Designing a nanobody against an alphaproteobacterial nitrate reductase

Target, nitrate reductase from Alphaproteobacteria (possibly a single domain): MKNLFARRAAPGRAAEVKAWVIQHLALTDDDLVTVAELACHEPGCPPVETVVTVHGSDGSRRTWCVHRALADIDEGDVTTALSGD

Starting nanobody: QVQLQESGGGLVQAGGSLRLSCAASERTLGYRPVGWFRQGPGKEREFAAAIQQIFDETYYADSVKGRFTISRDNDKNTVYLQMNSLKPDDTAVYYCAASSFWEVGTNTFYIRPDYWGQGTQVTVSS

Predicted structure:
């Protein structure tokens, strides 16, 4: 599994979101975090939203939909999503 | 909390079919998965089926697999539950729910609903 924590990762919003996810879930080098911005065509949806996926070393896949464009997302949005409701 | 509205419930004879609809309001769902849950008389609410777009996957409880089919019409922002070969044990209030989180394991599937509809009654007579 690739090390997504490499210091040469491109700067920007996705890297910030990944860092927040890693910290709040206490992830290790064996876990993979992906952050994607997906188009939404449904009425009332923002044009895009942020999707976070954690592929665990045990083969599990946990996915969160954060109803925020990547450009607009903040740490509070991420921590609320990760904590569940 | 009332962003989802179920319809299509009613009385049907055993062996019959019904199609339930879950319409999301103008409020945003995004790529959130939608699930159907049901609560029969004197029972706890239980998972029946779910659909999510990101990985184009559907999931079913063993008790309904092969008889129920979940689908989504993105143009209408609506999720359907086609219920065939209905049995008296399928009698329940059926709820749709939307979730911002789900987990897929080797032999497991979990969805955590954030929003619930008000429910629609399905009664299957013998």
């Amino acid at each position: 599994m690739k090390n997504l924590f490499a210091r040469r990762a491109a700067p920007g919003r996705a890297a910030e979101v990944k860092a927040w996810v890693i910290q709040h879930l206490a992830l290790t080098d064996d876990d993979l975090v992906t952050v994607a911005e997906l188009a939404c065509h449904e009425p009332g949806c923002p044009p895009v939203e942020t999707v976070v996926t954690v592929h665990g070393s045990d083969g599990s896949r946990r996915t969160w939909c954060v109803h925020r464009a990547l450009a607009d997302i903040d740490e509070g949005d991420v921590t609320t999503a990760l904590s569940g409701d | 909390q009332v962003q989802l509205q179920e319809s299509g419930g009613g009385l049907v004879q055993a062996g019959g079919s019904l199609r339930l609809s879950c319409a999301a309001s103008e409020r945003t769902l995004g790529y959130r998965p939608v699930g159907w849950f049901r609560q029969g008389p004197g029972k706890e609410r239980e998972f029946a089926a779910a659909i999510q777009q990101i990985f184009d996957e559907t999931y079913y409880a063993d008790s309904v697999k092969g008889r129920f089919t979940i689908s989504r019409d993105n143009d209408k922002n609506t999720v359907y539950l086609q219920m065939n070969s209905l049995k008296p044990d399928d009698t329940a209030v059926y709820y749709c729910a939307a979730s911002s989180f789900w987990e897929v394991g080797t032999n497991t599937f979990y969805i955590r609903p954030d929003y619930w509809g008000q429910g629609t009654q399905v009664t299957v007579s013998s």

The site centers on a target strand running from Gly59 to Cys65, along with strand residues Leu38, Glu49 and Val51 and nearby loops. The nanobody's CDR3 loop pairs with that strand through backbone hydrogen bonds, while CDR1 and CDR2 add side-chain contacts. Numbering is sequential along each chain, with no antibody scheme. All structures and binding effects here are computed, not measured, and may be mistaken.

Each trial changes the nanobody and is compared with the best design so far. Substitutions are dropped unless noted as kept.

Trial 1. What do F55S in CDR2 and F101I and D114A in CDR3 do together? Result: They are predicted to diminish binding greatly. Binder Phe55 rests on target Arg61 and Thr63, and Phe101 on target Arg62 and Trp64, while Asp114 makes no lasting contact. The variant cannot be placed reliably. Losing two aromatic rings is a plausible cause, but their effects are not separable.

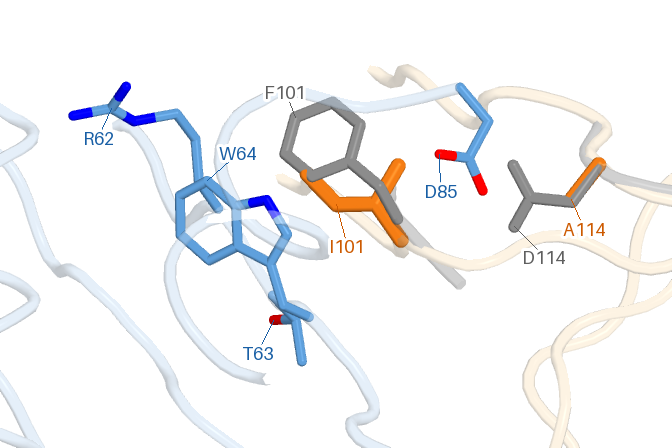
F101I and D114A overlaid on the earlier pose near target Arg62, Thr63, Trp64 and Asp85, with old side chains gray, new ones orange and target residues blue. Here and below, any dashes link polar atoms that lie close in one sampled model; the discussion ignores those that don't recur across predictions.

Trial 2. How does Y31D in CDR1 fare? Result: The variant is predicted to bind far more weakly. Binder Tyr31 covers target Leu38, Ala39 and Cys40 and hydrogen-bonds to Ala39 and Glu49. With aspartate, no dependable pose emerges. A short, negative side chain probably suits neither the nonpolar patch nor the acidic Glu49.

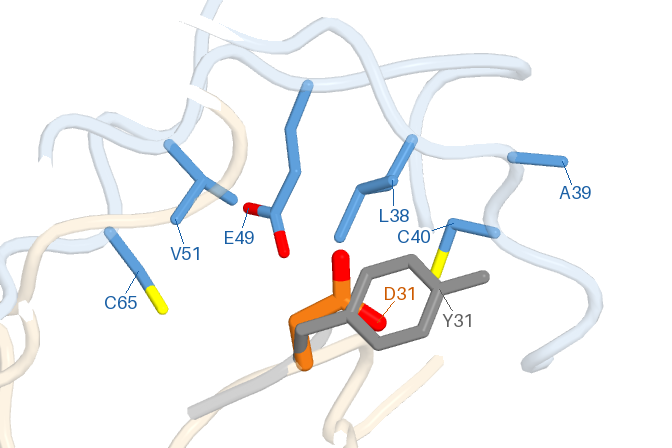
Y31D overlaid on the earlier pose near target Leu38, Ala39, Cys40 and Glu49.

Trial 3. What follows from R32N in CDR1? Result: It is predicted to diminish binding sharply. Binder Arg32 forms a salt bridge with target Glu49 and both touches and hydrogen-bonds to target His67. The variant's position is uncertain, but asparagine likely lacks the necessary reach and charge.

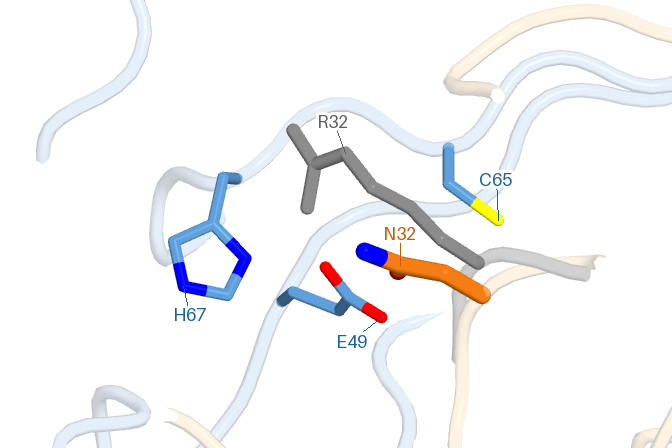
R32N overlaid on the earlier pose near target Glu49, Cys65 and His67.

Trial 4. What is the effect of E103D in CDR3? Result: Much weaker binding is predicted. Binder Glu103 lies against target Arg62, and the variant has no trustworthy pose. Aspartate keeps the charge but is one carbon shorter, which suggests that length matters here.

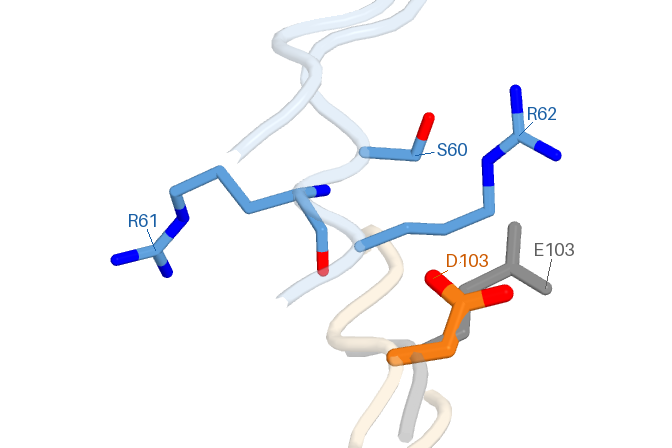
E103D with target Ser60, Arg61 and Arg62.

Trial 5. How does G105Y in CDR3 fare? Result: It is predicted to boost binding, and is kept. Binder Gly105 has no lasting contact, whereas tyrosine lies across target Asp58, Gly59 and Ser60. This added surface apparently outweighs the packing lost between binder Tyr31 and target Ala39, and between binder Trp102 and target Thr63 and Cys65.

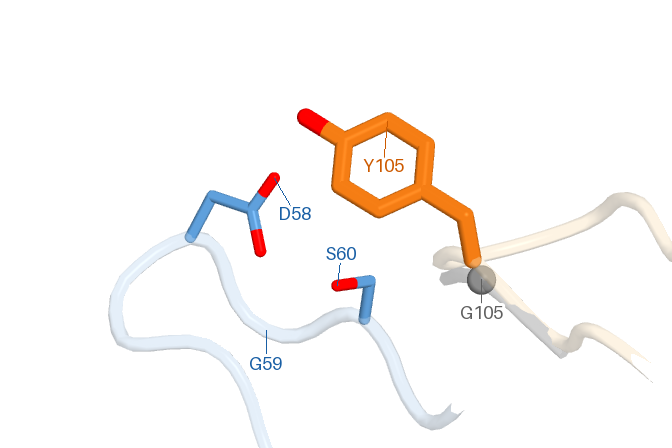
G105Y with target Asp58, Gly59 and Ser60.

Trial 6. What do E26L in CDR1 and F101S and V104N in CDR3 do? Result: The variant is predicted to bind much more weakly. Binder Glu26 touches target Gly44, Phe101 covers target Arg62 and Trp64, and Val104 pairs its backbone with target Arg61. No reliable complex emerges. Serine cannot replace a ring and asparagine favors strands less than valine, so either may contribute.

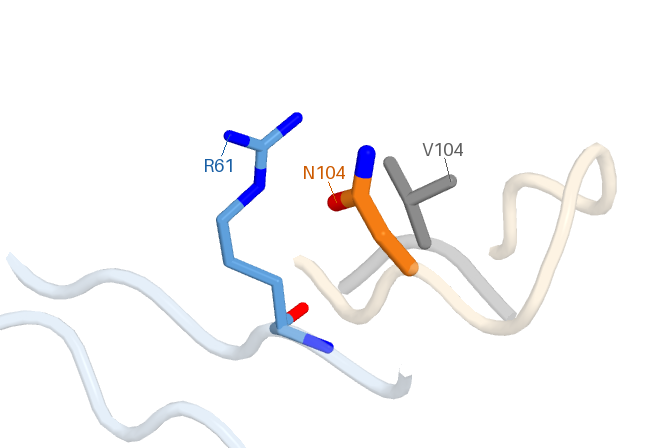
V104N with target Arg61.

Trial 7. What happens with R32L in CDR1? Result: It is predicted to diminish binding greatly. Binder Arg32 is salt-bridged to target Glu49, and the leucine variant cannot be positioned with confidence. Taken with the asparagine result, this suggests that neither a shorter polar group nor a nonpolar one replaces arginine.

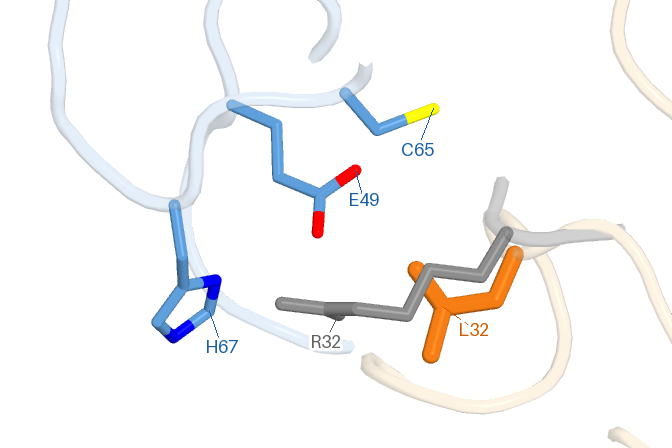
R32L overlaid on the earlier pose near target Glu49, Cys65 and His67.

Trial 8. How do F101Y and Y105G in CDR3 fare together? Result: Far weaker binding is predicted. The pose shifts, and binder Tyr101 meets target Thr63 and Trp64 instead of Arg62 and Trp64. Gly105 only grazes target Ser60, giving up the tyrosine's broad contact, although binder Trp102 regains its packing. The reversal at 105 probably explains part of the drop, and the hydroxyl at 101 may add to it.

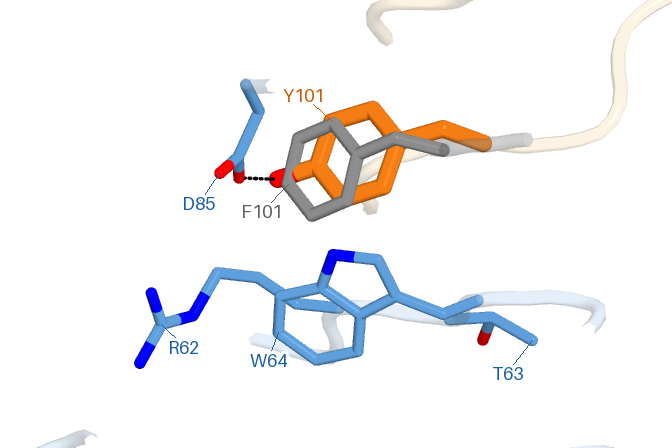
F101Y with target Arg62, Thr63, Trp64 and Asp85.

Trial 9. What follows from Q52D and Q53L in CDR2? Result: The variant is predicted to bind more tightly, and both substitutions are kept. Binder Gln52 only brushes target Thr63, but Asp52 forms a salt bridge with target Arg61. Binder Tyr59 gains a hydrogen bond to that arginine, and Trp102 again packs against target Thr63 and Cys65. Position 53 makes no lasting contact either way. The charge pair is a plausible explanation, though it is not tested alone.

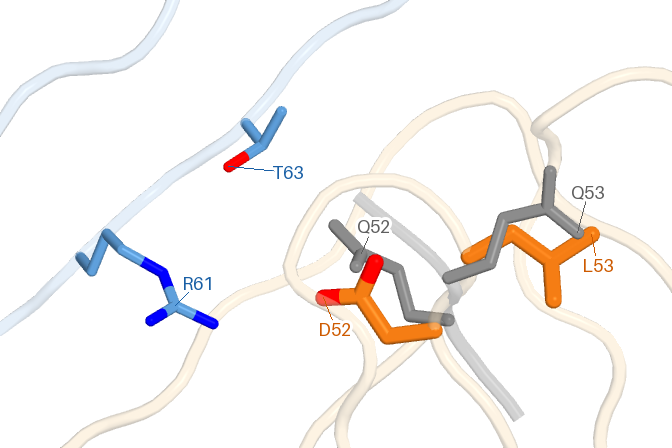
Q52D and Q53L with target Arg61 and Thr63.

Trial 10. What do Y31W, D52Y and R112Y, one in each CDR, do? Result: They are predicted to diminish binding sharply. Binder Tyr31 touches target Leu38, Asp52 pairs with target Arg61, and Arg112 rests on and hydrogen-bonds to target Gly84. The variant has no dependable pose. The lost charge or the added bulk could be responsible.

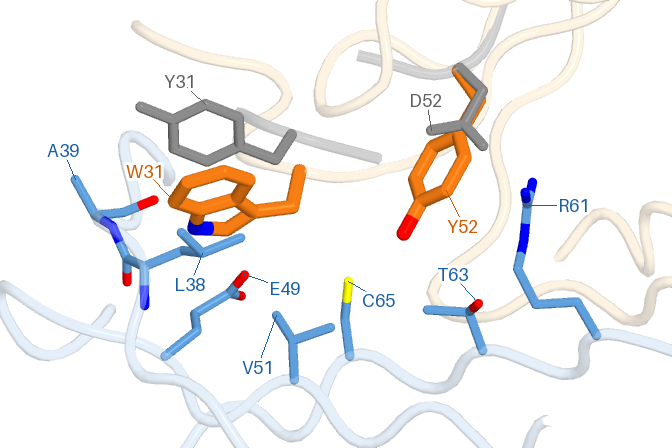
Y31W and D52Y overlaid on the earlier pose near target Leu38, Glu49, Arg61 and Thr63.

Trial 11. How do I54F in CDR2 and Y105T in CDR3 fare? Result: Predicted binding is essentially unchanged, so the pair is not kept. Binder Phe54 covers target Leu38 and Val51, as isoleucine does. Thr105 just grazes target Ser60, where tyrosine lies against Asp58 and Ser60. Both changes may be tolerated, or their effects may cancel.

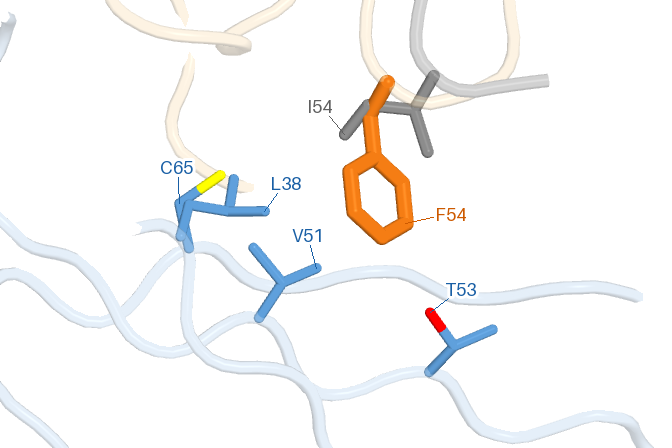
I54F with target Leu38, Val51, Thr53 and Cys65.

Trial 12. What is the effect of F55Y and Y59S in CDR2? Result: The variant is predicted to bind far more weakly. Binder Phe55 lies on target Arg61 and Thr63, and binder Tyr59 hydrogen-bonds to Arg61. The new pose is unreliable. Serine may be too short for that bond, or the extra hydroxyl at 55 may fit poorly.

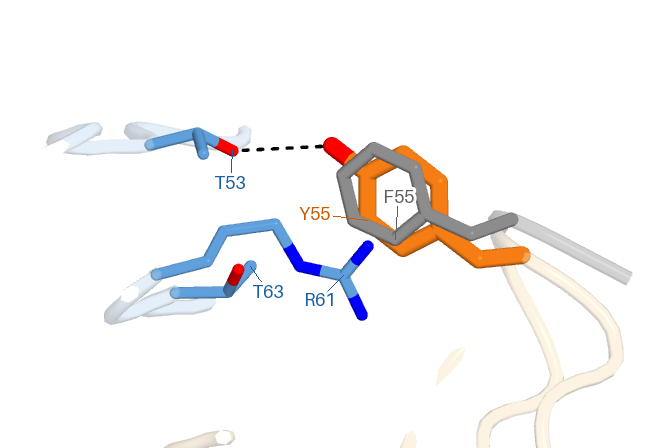
F55Y with target Thr53, Arg61 and Thr63.

Trial 13. What does F55S in CDR2 do alone? Result: It is predicted to diminish binding greatly. Serine loses the ring's contacts with target Arg61 and Thr63. Binder Ile54 also leaves target Leu38 and Val51, and binder Tyr59 loses its bond to Arg61. New contacts from binder Tyr31 to target Glu49, Val51 and Cys65 do not compensate. The ring seems to hold its CDR2 neighbors against the target.

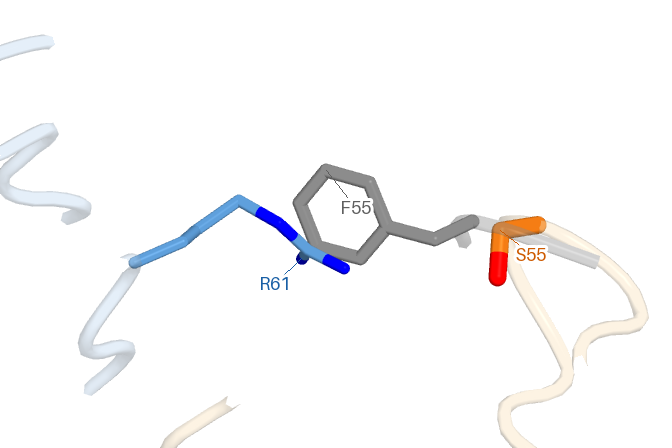
F55S with target Arg61, the old binder overlaid on the new pose.

Trial 14. How do E26V in CDR1 and Y59E in CDR2 fare? Result: Much weaker binding is predicted. Binder Glu26 has no lasting contact in the best design so far, while Tyr59 hydrogen-bonds to target Arg61. The variant cannot be placed reliably. Glutamate could attract arginine, but might fall short or be repelled by binder Asp52 and Glu57. An effect of Val26 is also possible.

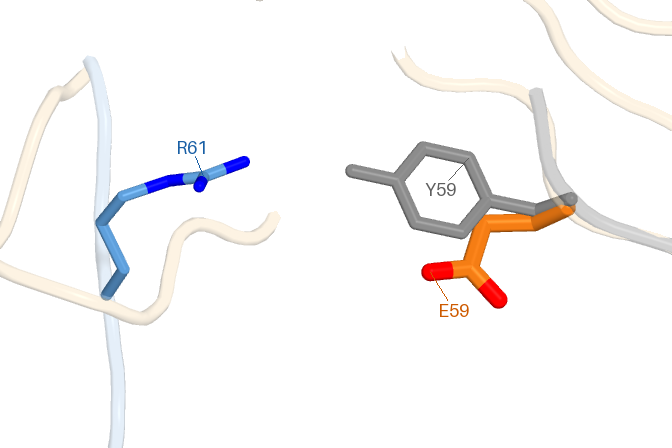
Y59E overlaid on the earlier pose near target Arg61.

Trial 15. What follows from Y31F and R32Y in CDR1 with W102Y in CDR3? Result: They are predicted to diminish binding sharply. Binder Tyr31 touches target Leu38, Arg32 engages target His67, and Trp102 pairs with target Thr63 while covering it and Cys65. No trustworthy pose remains. The drop fits the earlier sensitivity at 32, though all three may contribute.

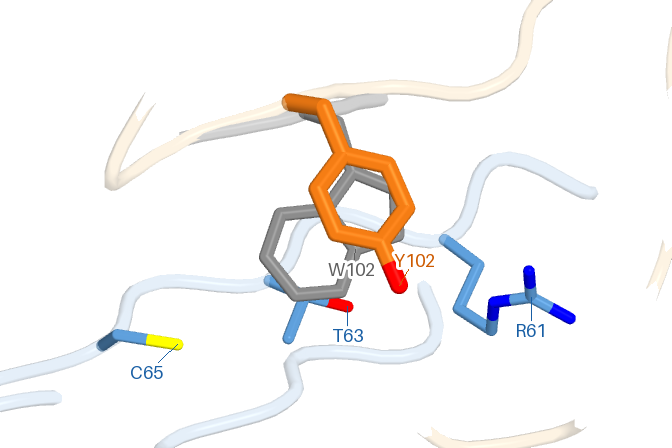
W102Y overlaid on the earlier pose near target Arg61, Thr63 and Cys65.

Trial 16. What do R27Y and R32Y in CDR1 do? Result: The variant is predicted to bind much more weakly. Binder Arg27 makes no lasting contact, whereas Arg32 touches and hydrogen-bonds to target His67. The variant's placement is uncertain. Losing Arg32 is the likelier cause, given the results with asparagine and leucine.

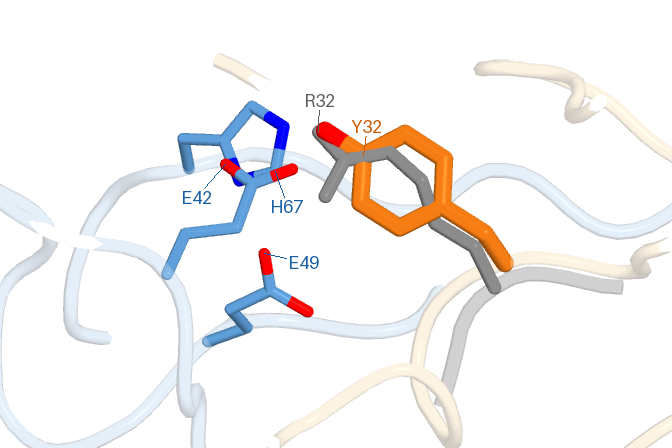
R32Y overlaid on the earlier pose near target Glu42, Glu49 and His67.

Trial 17. How do W102Y, V104Q and R112M in CDR3 fare? Result: They are predicted to diminish binding greatly, and no reliable complex emerges. Binder Trp102 and Val104 pair with the backbone of target Thr63 and Arg61, and Arg112 hydrogen-bonds to target Gly84. Methionine cannot make arginine's side-chain bond, and the other changes may unsettle the strand pairing, but none is isolated.

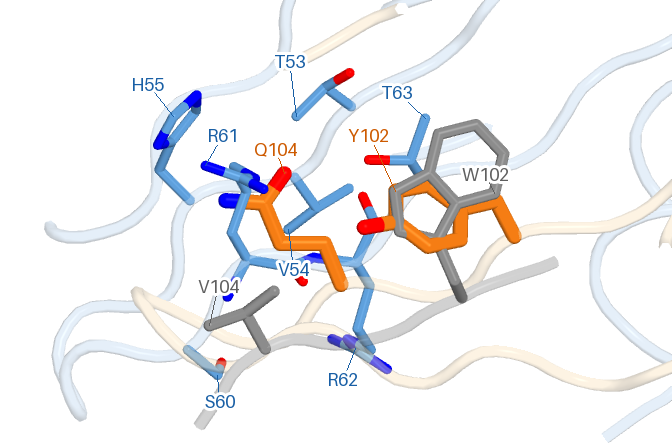
W102Y and V104Q overlaid on the earlier pose near target Ser60, Arg61, Arg62 and Thr63.

Trial 18. What do P33A, I54V and I111M, one in each CDR, do? Result: They are predicted to boost binding, and all are kept. Binder Val54 retains target Val51 but loses Leu38, and positions 33 and 111 make no lasting contact before or after. Binder Ser100 gains a hydrogen bond to target His67, while Phe55 loses target Thr63. These contacts do not clearly explain the gain, which might reflect a change in loop shape.

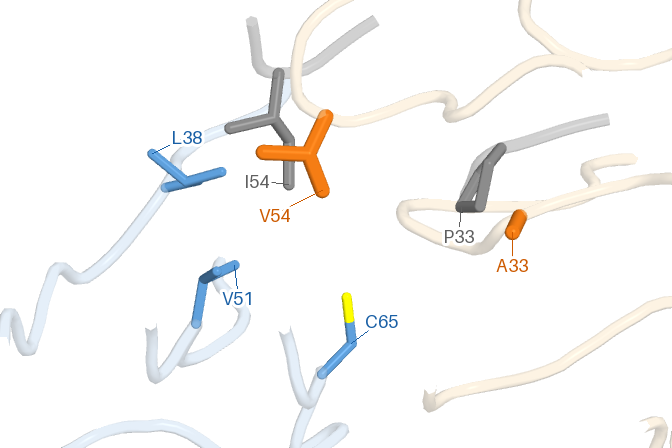
I54V and P33A with target Leu38, Val51 and Cys65.

The best design overall comes from trial 18. It carries P33A, Q52D, Q53L, I54V, G105Y and I111M, and is predicted to bind far more tightly than the starting nanobody, with a confidently modelled interface.

Final nanobody: QVQLQESGGGLVQAGGSLRLSCAASERTLGYRAVGWFRQGPGKEREFAAAIDLVFDETYYADSVKGRFTISRDNDKNTVYLQMNSLKPDDTAVYYCAASSFWEVYTNTFYMRPDYWGQGTQVTVSS

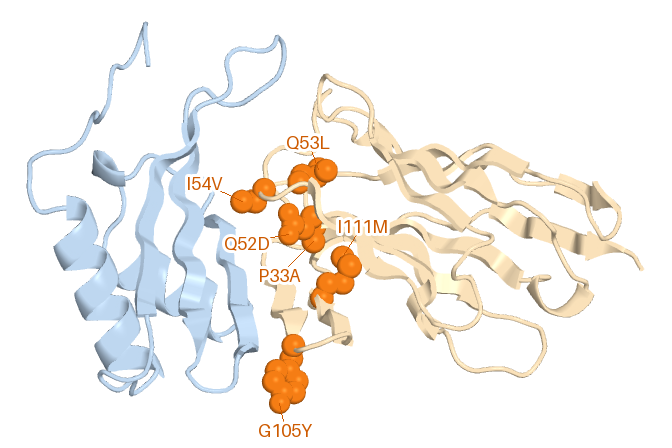
The final complex, with the target pale blue, the binder pale orange and side chains that differ from the start as orange spheres.

Against this target, the predictions favor a CDR3 whose Ser100, Trp102 and Val104 pair backbone to backbone with target Cys65, Thr63 and Arg61. They favor keeping Phe101 against target Arg62 and Trp64, the full length of Glu103 beside Arg62, and Arg112 by target Gly84. At binder position 105, tyrosine is preferred to glycine.

Target Arg61 is best served by a binder cluster of acidic Asp52 and Glu57, aromatic Phe55 and hydrogen-bonding Tyr59. Binder position 54 accommodates several hydrophobic side chains over target Val51. In CDR1, the predictions favor Tyr31 over target Leu38 and a long, positive Arg32 near target Glu49 and His67.

The clearest things to avoid are an acid at binder position 31, replacing Arg32, shrinking Phe55 to serine and shortening Glu103. Changes at 59, 101, 102, 104 and 112 also fare poorly in the predictions, but that evidence comes only from combined substitutions.